Nanobody design against ribosomal protein uS5

The target is uS5, a protein of the small ribosomal subunit, from Bacteroides thetaiotaomicron.

Target sequence: MAGVNNRVKVTNDIELKDRLVAINRVTKVTKGGRTFSFSAIVVVGNEEGIIGWGLGKAGEVTAAIAKGVESAKKNLVKVPVLKGTVPHEQSAKFGGAEVFIKPASHGTGVVAGGAMRAVLESVGITDVLAKSKGSSNPHNLVKATIEALSEMRDARMIAQNRGISVEKVFRG

Starting nanobody: EVQLVESGGGLVQAGGSLRLSCVASGINIGKHYMAWYRQPPGNERDWVATIYSSSNVSADSVKGRFTVSRDNAKNTLYLQMNSLEPEDTATYYCWDAKNKIWGQGTLVTVSS

Backbone model:
């Protein structure tokens, strides 16, 4: 249960930065005619392995973003980031989206589409190869990317779970 | 009392540029979600751009042409408008989301 074991609560010592992934205008049909609302998909992260996402809905864009930020702060997880990249290859699916994330060497940069890039940069990854297939829906892409990151293990997590040294994990 | 005062509007030819300013008093704009809206003649107010935290976002119709920024020392919000089109003709308003306060607006007219 990677998601349950890596959950994080907001504290005063966690400095989070937010990033808008998508904003959509939605038409509502009411008794008095048409009205508009907005939905905002937001990621928050500390650029040091903490990441969350949220959805906000409001009649005004700035309010929708603010609601998205507050929602994301309630969904924080800690994921492995090693020297600006990820510890190993991982894939995950959500809805119709499938994502693939692969470690990359220093200097590669974040090679990813917009929704995946927002997540990867917010968590503090500077070098990574990422691609997706299937759905291009930002909501599904964000969730799949966070799921893939949440399923990753670094050597310290593997050693701790097995009661063995970090060096032994690396050698096998 | 919170006040927002826009300036910098005027008449400009298509393809031209303007920079709008919104000077705030009674609030610290660095700690607020701030936005620009515009109201074309005979139409409803429409969202242009929002600045929040260290990031900003713009409507698709102005993306790549308009840039929102702020100078916290001067307590001033800016809208840099480039490659102006006649469709950009509107009264432009500064908006403070926390207090739900509008400025009085500044008119931008883009001639063909």
């Amino acid at each position: 249960m990677a998601g349950v074991n890596n959950r994080v609560k907001v504290t005063n010592d966690i400095e989070l930065k937010d990033r808008l992934v998508a904003i959509n205008r939605v038409t509502k049909v009411t008794k008095g005619g048409r009205t508009f609302s907005f939905s905002a998909i937001v990621v928050v992260g500390n650029e040091e392995g903490i990441i969350g996402w949220g959805l906000g809905k409001a009649g005004e864009v700035t309010a929708a973003i603010a609601k998205g930020v507050e929602s994301a702060k309630k969904n924080l997880v800690k994921v492995p980031v090693l020297k600006g990249t990820v510890p190993h290859e991982q894939s995950a699916k959500f809805g119709g989206a499938e994502v693939f994330i692969k470690p990359a060497s220093h200097g590669t940069g974040v090679v990813a589409g917009g929704a995946m890039r927002a997540v990867l940069e917010s968590v503090g990854i500077t070098d990574v190869l990422a691609k997706s297939k299937g759905s291009s829906n930002p909501h599904n892409l964000v969730k799949a990317t966070i799921e893939a990151l949440s399923e990753m293990r670094d050597a310290r997590m593997i050693a701790q779970n097995r009661g063995i040294s970090v060096e032994k994990v690396f050698r096998g | 009392e919170v006040q927002l005062v826009e300036s910098g509007g005027g008449l400009v030819q298509a393809g031209g540029s303007l920079r709008l300013s919104c000077v705030a008093s009674g609030i610290n704009i660095g700690k607020h979600y701030m936005a620009w809206y515009r109201q074309p003649p005979g139409n409803e107010r429409d969202w242009v751009a929002t600045i929040y935290s260290s990031s900003n976002v713009s409507a698709d119709s102005v993306k790549g042409r308009f840039t929102v920024s702020r100078d916290n020392a001067k307590n001033t919000l800016y809208l840099q408008m480039n490659s102006l089109e006649p469709e950009d003709t509107a009264t432009y308003y500064c908006w403070d989301a926390k207090n739900k306060i509008w400025g009085q607006g500044t008119l931008v007219t883009v001639s063909s």

The site spans strand residues K17 to L20, I23, R25, F38 and V42, the loop residue E60, and a helical face formed by V61, T62, A63, I65, A66 and V69. Numbering is sequential along each chain and follows no antibody scheme. All structures and binding outcomes here come from computation, and none has been measured. Each design is compared with the working design, the best so far, beginning with the starting nanobody, which cannot be placed reliably on the target. Swaps always refer to nanobody residues.

Y33R/S53T, in CDR1 and CDR2, is predicted to weaken binding. Neither this design nor the starting one has a dependable binding orientation, so contacts cannot explain the difference. The swaps are dropped.

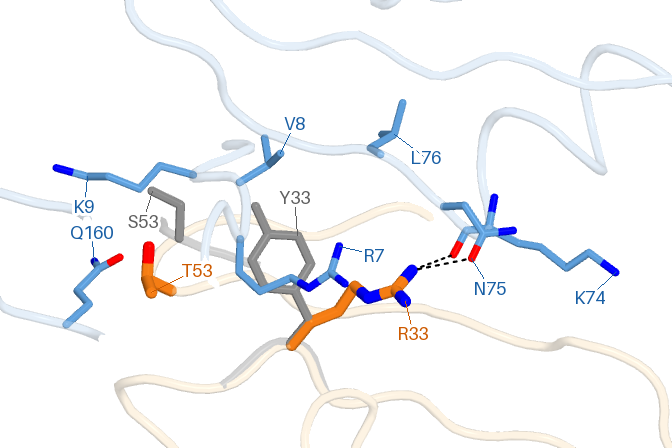
Y33R/S53T near target K74, N75 and L76, with the old binder overlaid on the new pose, old side chains gray, new ones orange and target residues blue. Each close-up shows one of several predicted models, with close polar atoms joined by dashes; some don't hold up in repeat predictions, and the text doesn't count them.

With V57M/A97E, predicted binding is stronger, and a defined complex emerges. M57 in CDR2 lies against target L20 and I65, a hydrophobic pair suited to its flexible, nonpolar side chain. E97 in CDR3 rests on target T62 and A63, despite the like charge of nearby E60. Their contributions cannot be separated, and both enter the working design.

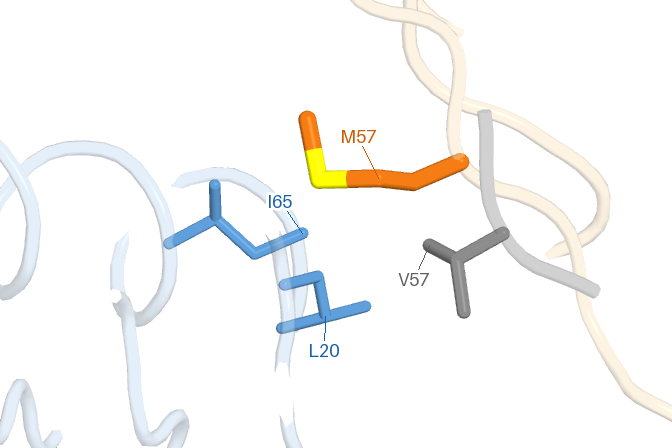
V57M beside target L20 and I65.

Y33R/S55P/E97I/K100S is expected to be a much weaker binder, with no reliable placement. In the working design, Y33 contacts target A66, S55 hydrogen-bonds to the backbone of target D18, and K100 only grazes A63. Proline has neither a hydroxyl nor a backbone NH to donate that bond, one plausible cost among several.

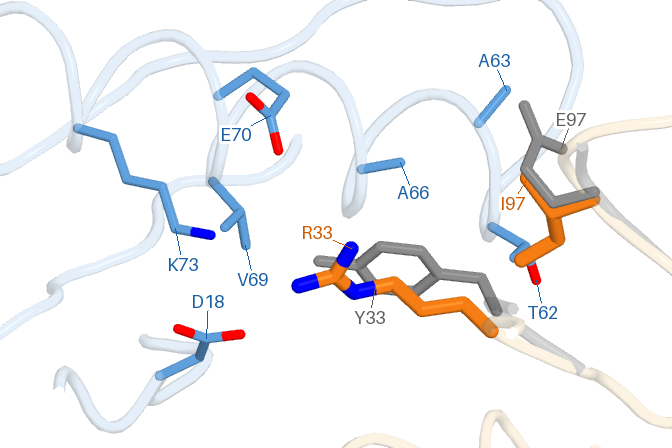
Y33R and E97I overlaid on the earlier pose, near target T62, A63 and A66.

Predicted affinity decreases sharply with T50S/S54A/M57F/K100R, and the orientation becomes uncertain. T50 in CDR2 both touches and hydrogen-bonds to target T62; serine keeps the hydroxyl but loses a methyl group. A rigid phenylalanine may also fit L20 and I65 less easily than methionine. S54 and K100 have little or no contact to lose.

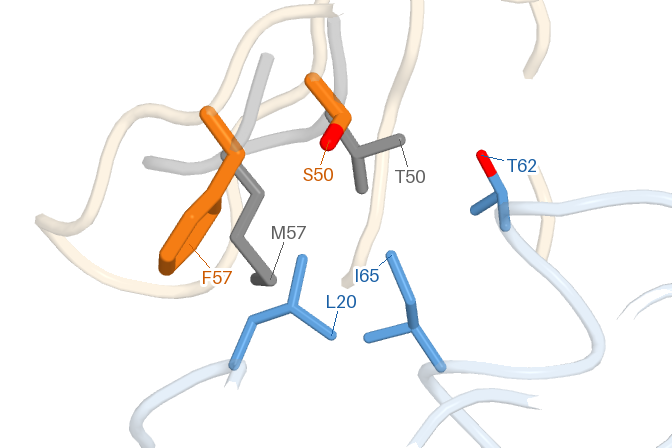
M57F and T50S overlaid on the earlier pose, near target L20, T62 and I65.

M57G/E97T is predicted to destabilize the complex greatly. Glycine leaves no side chain to cover target L20 and I65, while threonine shortens the residue facing T62 and A63. Removing the like charge near E60 does not rescue the design, which has no well-defined position.

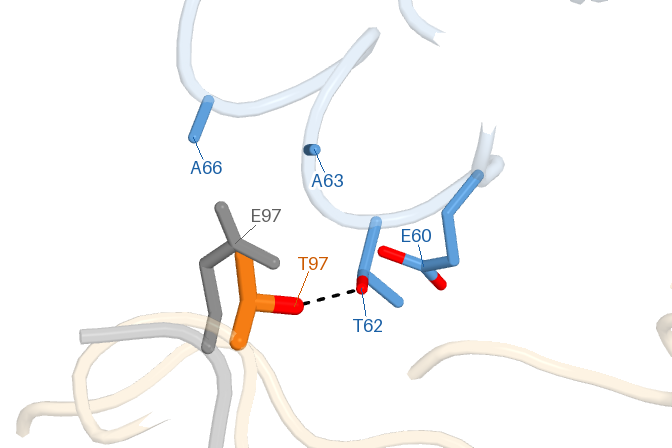
E97T among target E60, T62, A63 and A66.

For N28T/M57V/E97V, predicted binding is far weaker and placement is again unreliable. N28 in CDR1 has no persistent target contact. The other swaps put short, branched valines where longer side chains reach target L20, I65, T62 and A63, and either could be responsible.

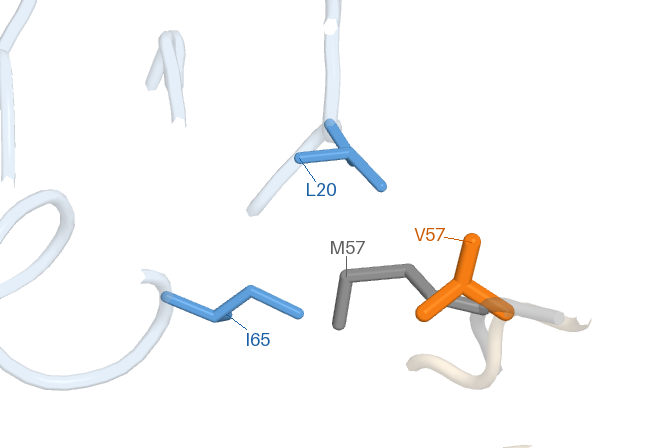
M57V overlaid on the earlier pose, beside target L20 and I65.

T50R/Y52F/E97P is predicted to weaken binding markedly, leaving the complex undefined. Arginine puts a long, charged side chain where T50 meets target T62, and proline constrains the CDR3 backbone. Y52 in CDR2 only brushes target D18, so the loss of its hydroxyl is a less obvious cause.

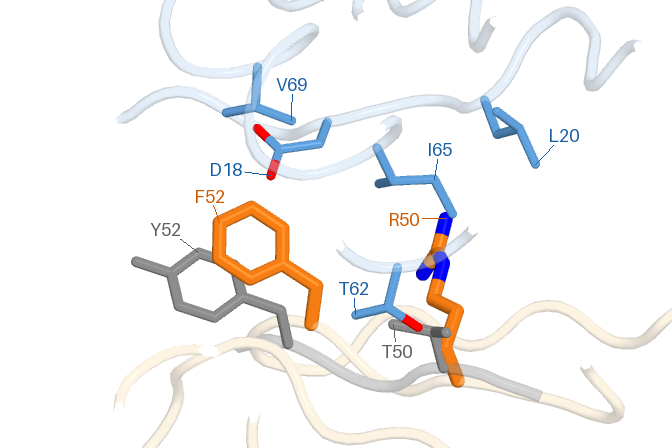
T50R and Y52F overlaid on the earlier pose, near target D18, T62 and I65.

With Y33F/S54T/S55P/E97R, predicted affinity decreases steeply. Arginine at 97 might in principle complement target E60, but no dependable structure supports such a pairing. The design also removes the serine bonded to the D18 backbone and the hydroxyl of the tyrosine beside A66.

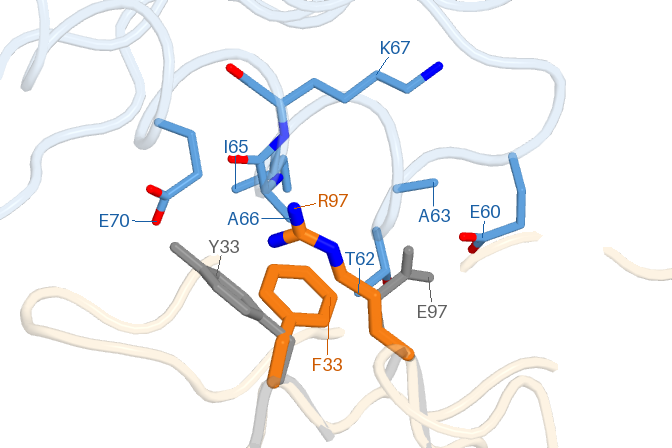
Y33F and E97R overlaid on the earlier pose, near target E60, T62 and A66.

Y33L/A35P/T50K/M57F is expected to be a far weaker binder and cannot be positioned with confidence. All four swaps alter residues that touch the target helix: Y33 at A66, A35 and T50 at T62, and M57 at I65. Proline may distort the end of CDR1, and lysine brings charge to an uncharged patch.

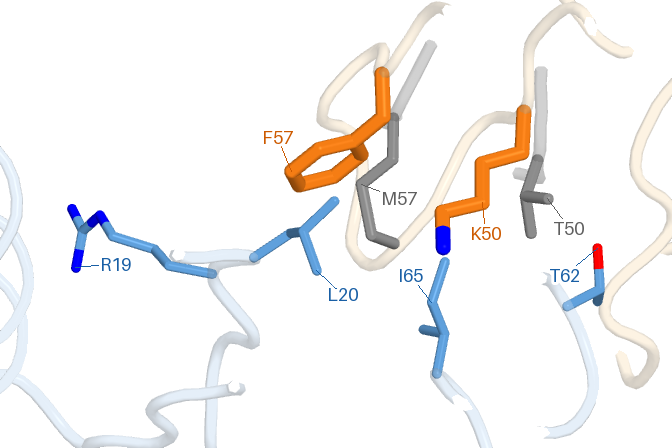
M57F and T50K overlaid on the earlier pose, near target L20, T62 and I65.

Predicted binding is also much weaker for A35F/T50I/Y52N/S55Q, whose orientation is unresolved. Phenylalanine may crowd target T62, which the small A35 already touches. Isoleucine cannot make the T50 hydrogen bond, and glutamine may be too long to reproduce the bond from S55 to D18.

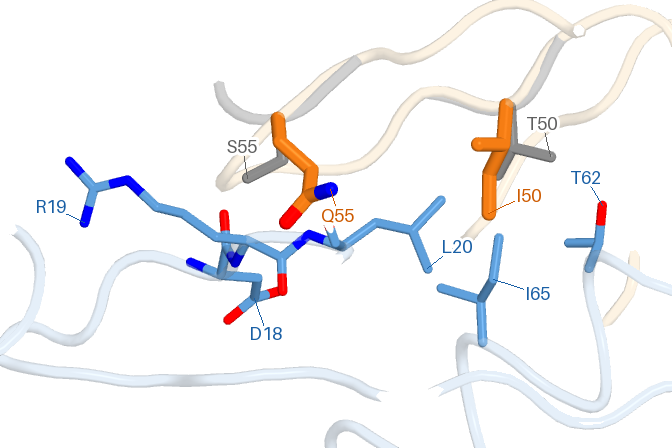
S55Q and T50I overlaid on the earlier pose, near target D18, T62 and I65.

S54W/M57V/E97V is predicted to destabilize the complex substantially, with no trustworthy placement. It repeats the earlier valine pair and adds a bulky ring at a position without lasting target contact. The shared result casts suspicion on the pair without singling out either member. The working design still carries only V57M/A97E.

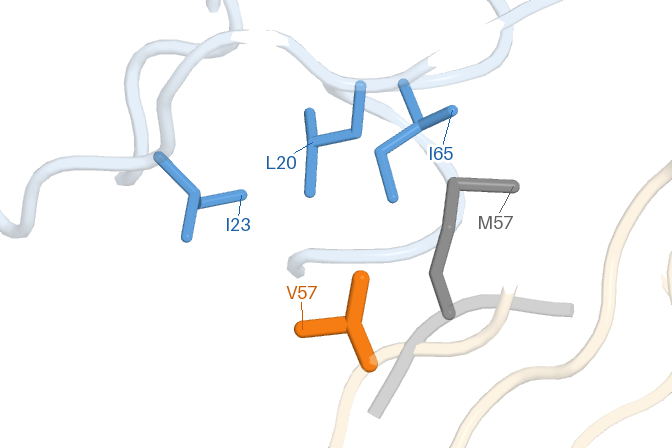
M57V near target L20, I23 and I65.

With I29V/Y52M/M57V, predicted affinity increases greatly. Where Y52 only skimmed target D18, M52 lies along D18 and R19 and reaches I65. V57 keeps the L20 contact but gives up I65, and position 29 stays off the interface. The unchanged Y33 gains a hydrogen bond to D18 and contacts with I65 and V69, although a salt bridge from nanobody E44 to target R25 is lost.

A flexible methionine at 52 plausibly lets CDR2 and Y33 settle between strand and helix. Valine at 57 is evidently tolerated when M52 and E97 are present. This becomes the working design.

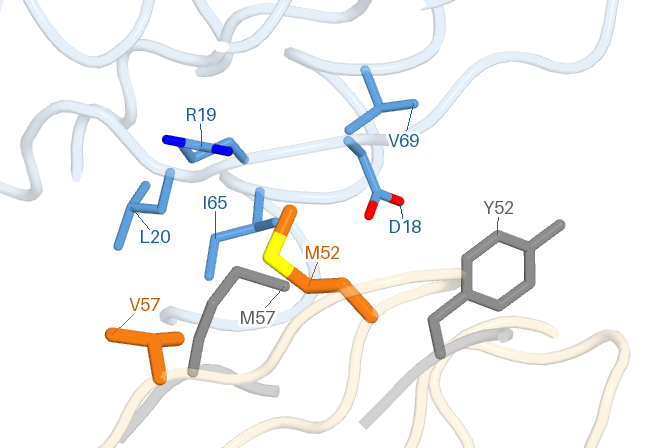
Y52M and M57V beside target D18, R19, L20 and I65.

T50I/S53I/N56E/S58Y is predicted to strengthen binding further. I50 trades the hydrogen bond to target T62 for wider contact with V61, T62 and I65, a largely nonpolar surface suited to isoleucine. Its earlier appearance in a weaker design came with different partner swaps. I53 loses the serine side chain's bond to D18 but keeps the backbone bond and rests against that residue. Positions 56 and 58 make no consistent contact.

Elsewhere, nanobody D46 forms a salt bridge with target R25 and W95 hydrogen-bonds to E60 and T62, while A35 leaves T62. All four swaps are carried forward.

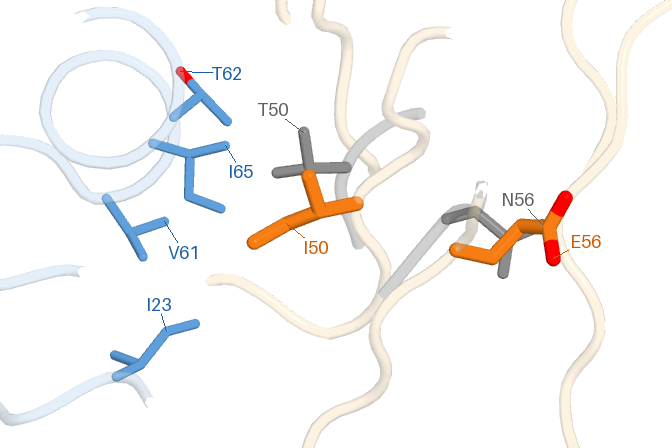
T50I and N56E, with target I23, V61, T62 and I65.

For Y33M/I53L/E97R, predicted binding is weaker. M33 still touches the target helix at T62, I65 and A66, but loses the tyrosine's hydrogen bond to D18 and its reach to V69. L53 retains only marginal contact with D18, and M52 loses R19. R97 adds A66 to its contacts without forming a salt bridge to E60. A loosened hold on the strand probably outweighs the new helix contacts.

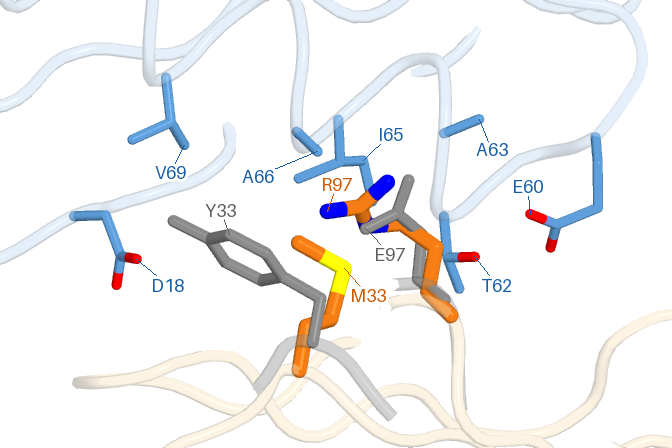
Y33M and E97R near target D18, E60, T62, A66 and V69.

I50L/I53V/S54K is expected to be a much weaker binder, with no dependable orientation. In the working design, S54 now touches target K17 and makes several hydrogen bonds to D18, involving both backbone and side chain. Lysine is unlikely to reproduce this short-range network and would sit beside the positive K17. The two conservative swaps may also disturb the fit.

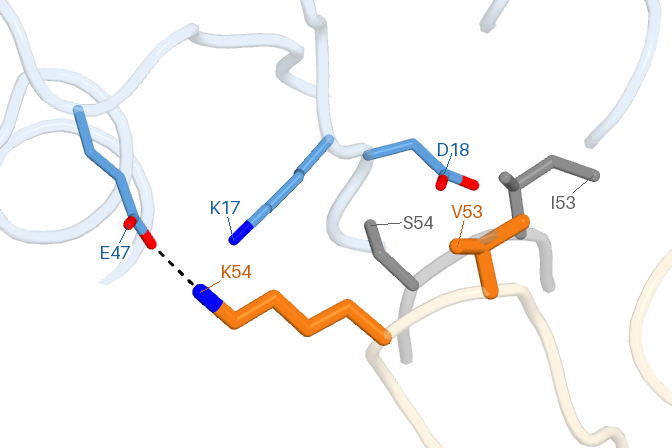
S54K and I53V near target K17, D18 and E47.

I50F/I53P/S54M is predicted to weaken binding severely, and its placement is uncertain. Phenylalanine may be too large for the space that I50 fills against target V61, T62 and I65. Proline restricts the backbone that bonds to D18, and methionine removes the S54 hydroxyl.

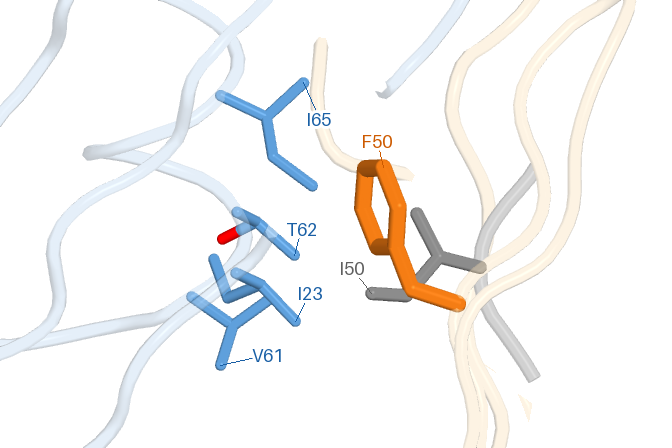
I50F among target I23, V61, T62 and I65.

Predicted affinity decreases considerably with I53R/S54Y/S55G/W95Y, although the modelled complex remains defined. The hydrogen bonds from positions 53 to 55 to target D18 all disappear: R53 scarcely meets it, Y54 touches only K17, and G55 makes no regular contact. In CDR3, the smaller Y95 loses the tryptophan's bonds to E60 and T62, and framework Y37 no longer rests on E60. A new bond from E97 to T62 apparently cannot offset these losses.

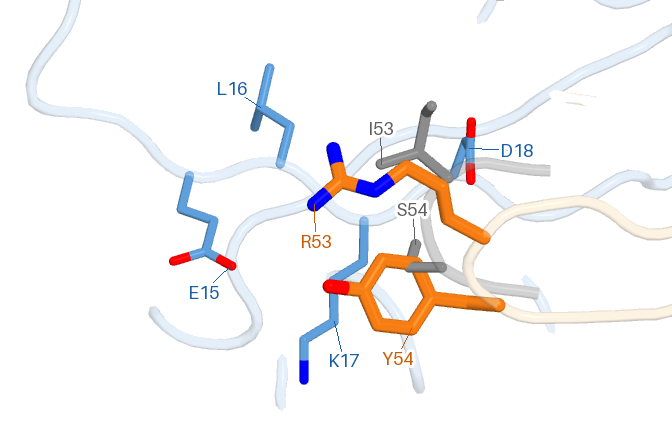
S54Y and I53R beside target E15, L16, K17 and D18.

M52Y/I53T/S54W/E97V is predicted to destabilize the complex strongly, leaving no reliable placement. It replaces the methionine spanning target D18 to L20 and I65 with the original tyrosine, and puts a large ring in place of the hydrogen-bonding S54. The contacts of I53 with D18 and of E97 with the helix are also at risk, so no single cause can be assigned.

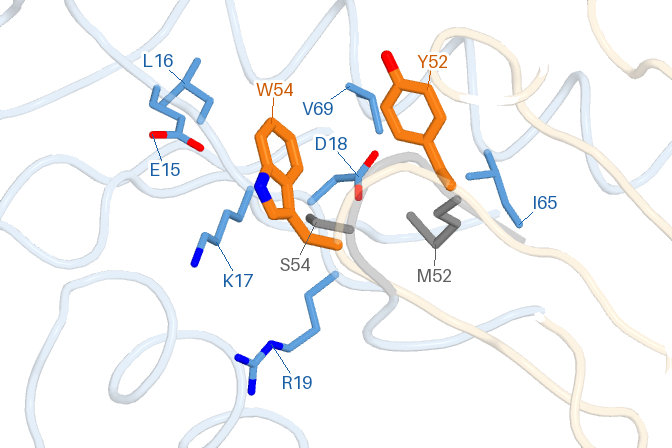
M52Y and S54W overlaid on the earlier pose, near target K17, D18, R19 and I65.

The best design overall is therefore the one completed by T50I/S53I/N56E/S58Y. It differs from the start by I29V/T50I/Y52M/S53I/N56E/S58Y/A97E, has a confidently modelled interface, and is expected to be a far stronger binder.

Final nanobody: EVQLVESGGGLVQAGGSLRLSCVASGINVGKHYMAWYRQPPGNERDWVAIIMISSEVYADSVKGRFTVSRDNAKNTLYLQMNSLEPEDTATYYCWDEKNKIWGQGTLVTVSS

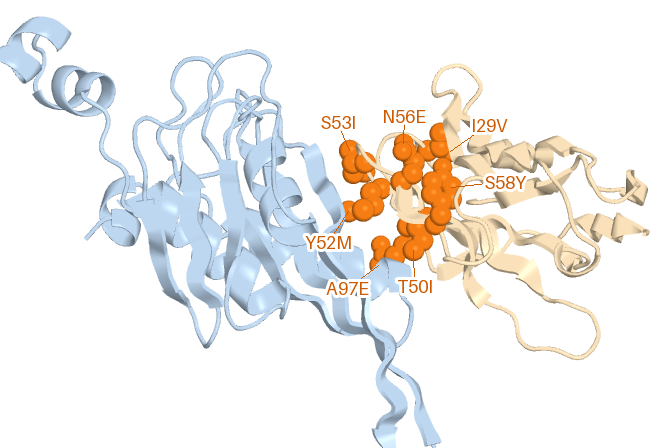
The whole final complex, with the target pale blue, the nanobody pale orange and side chains that differ from the start as orange spheres.

The predictions favor a binder that holds the target's strand and helix together. Target D18 is the main polar anchor, served by tyrosine at nanobody position 33, the backbone of I53, and small serines at 54 and 55. The nonpolar surface around target L20, V61 and I65 suits moderately sized hydrophobic side chains: isoleucine at 50, flexible methionine at 52 and valine at 57. Framework W47 extends this contact to target I23 and F38, and D46 supplies a negative charge for R25. Y37 and W95 offer aromatic hydrogen-bond donors to target E60, while E97 rests on T62 and A63 and is retained in every improved design.

The predictions disfavor bulky or positively charged replacements at 50 and 54, proline at 53 or 55, and replacement of Y33, W95 or E97. Because every design combines several swaps, these preferences are inferences about residues in context, and the mixed outcomes of T50I and M57V show that a swap rejected in one combination can belong to a better one.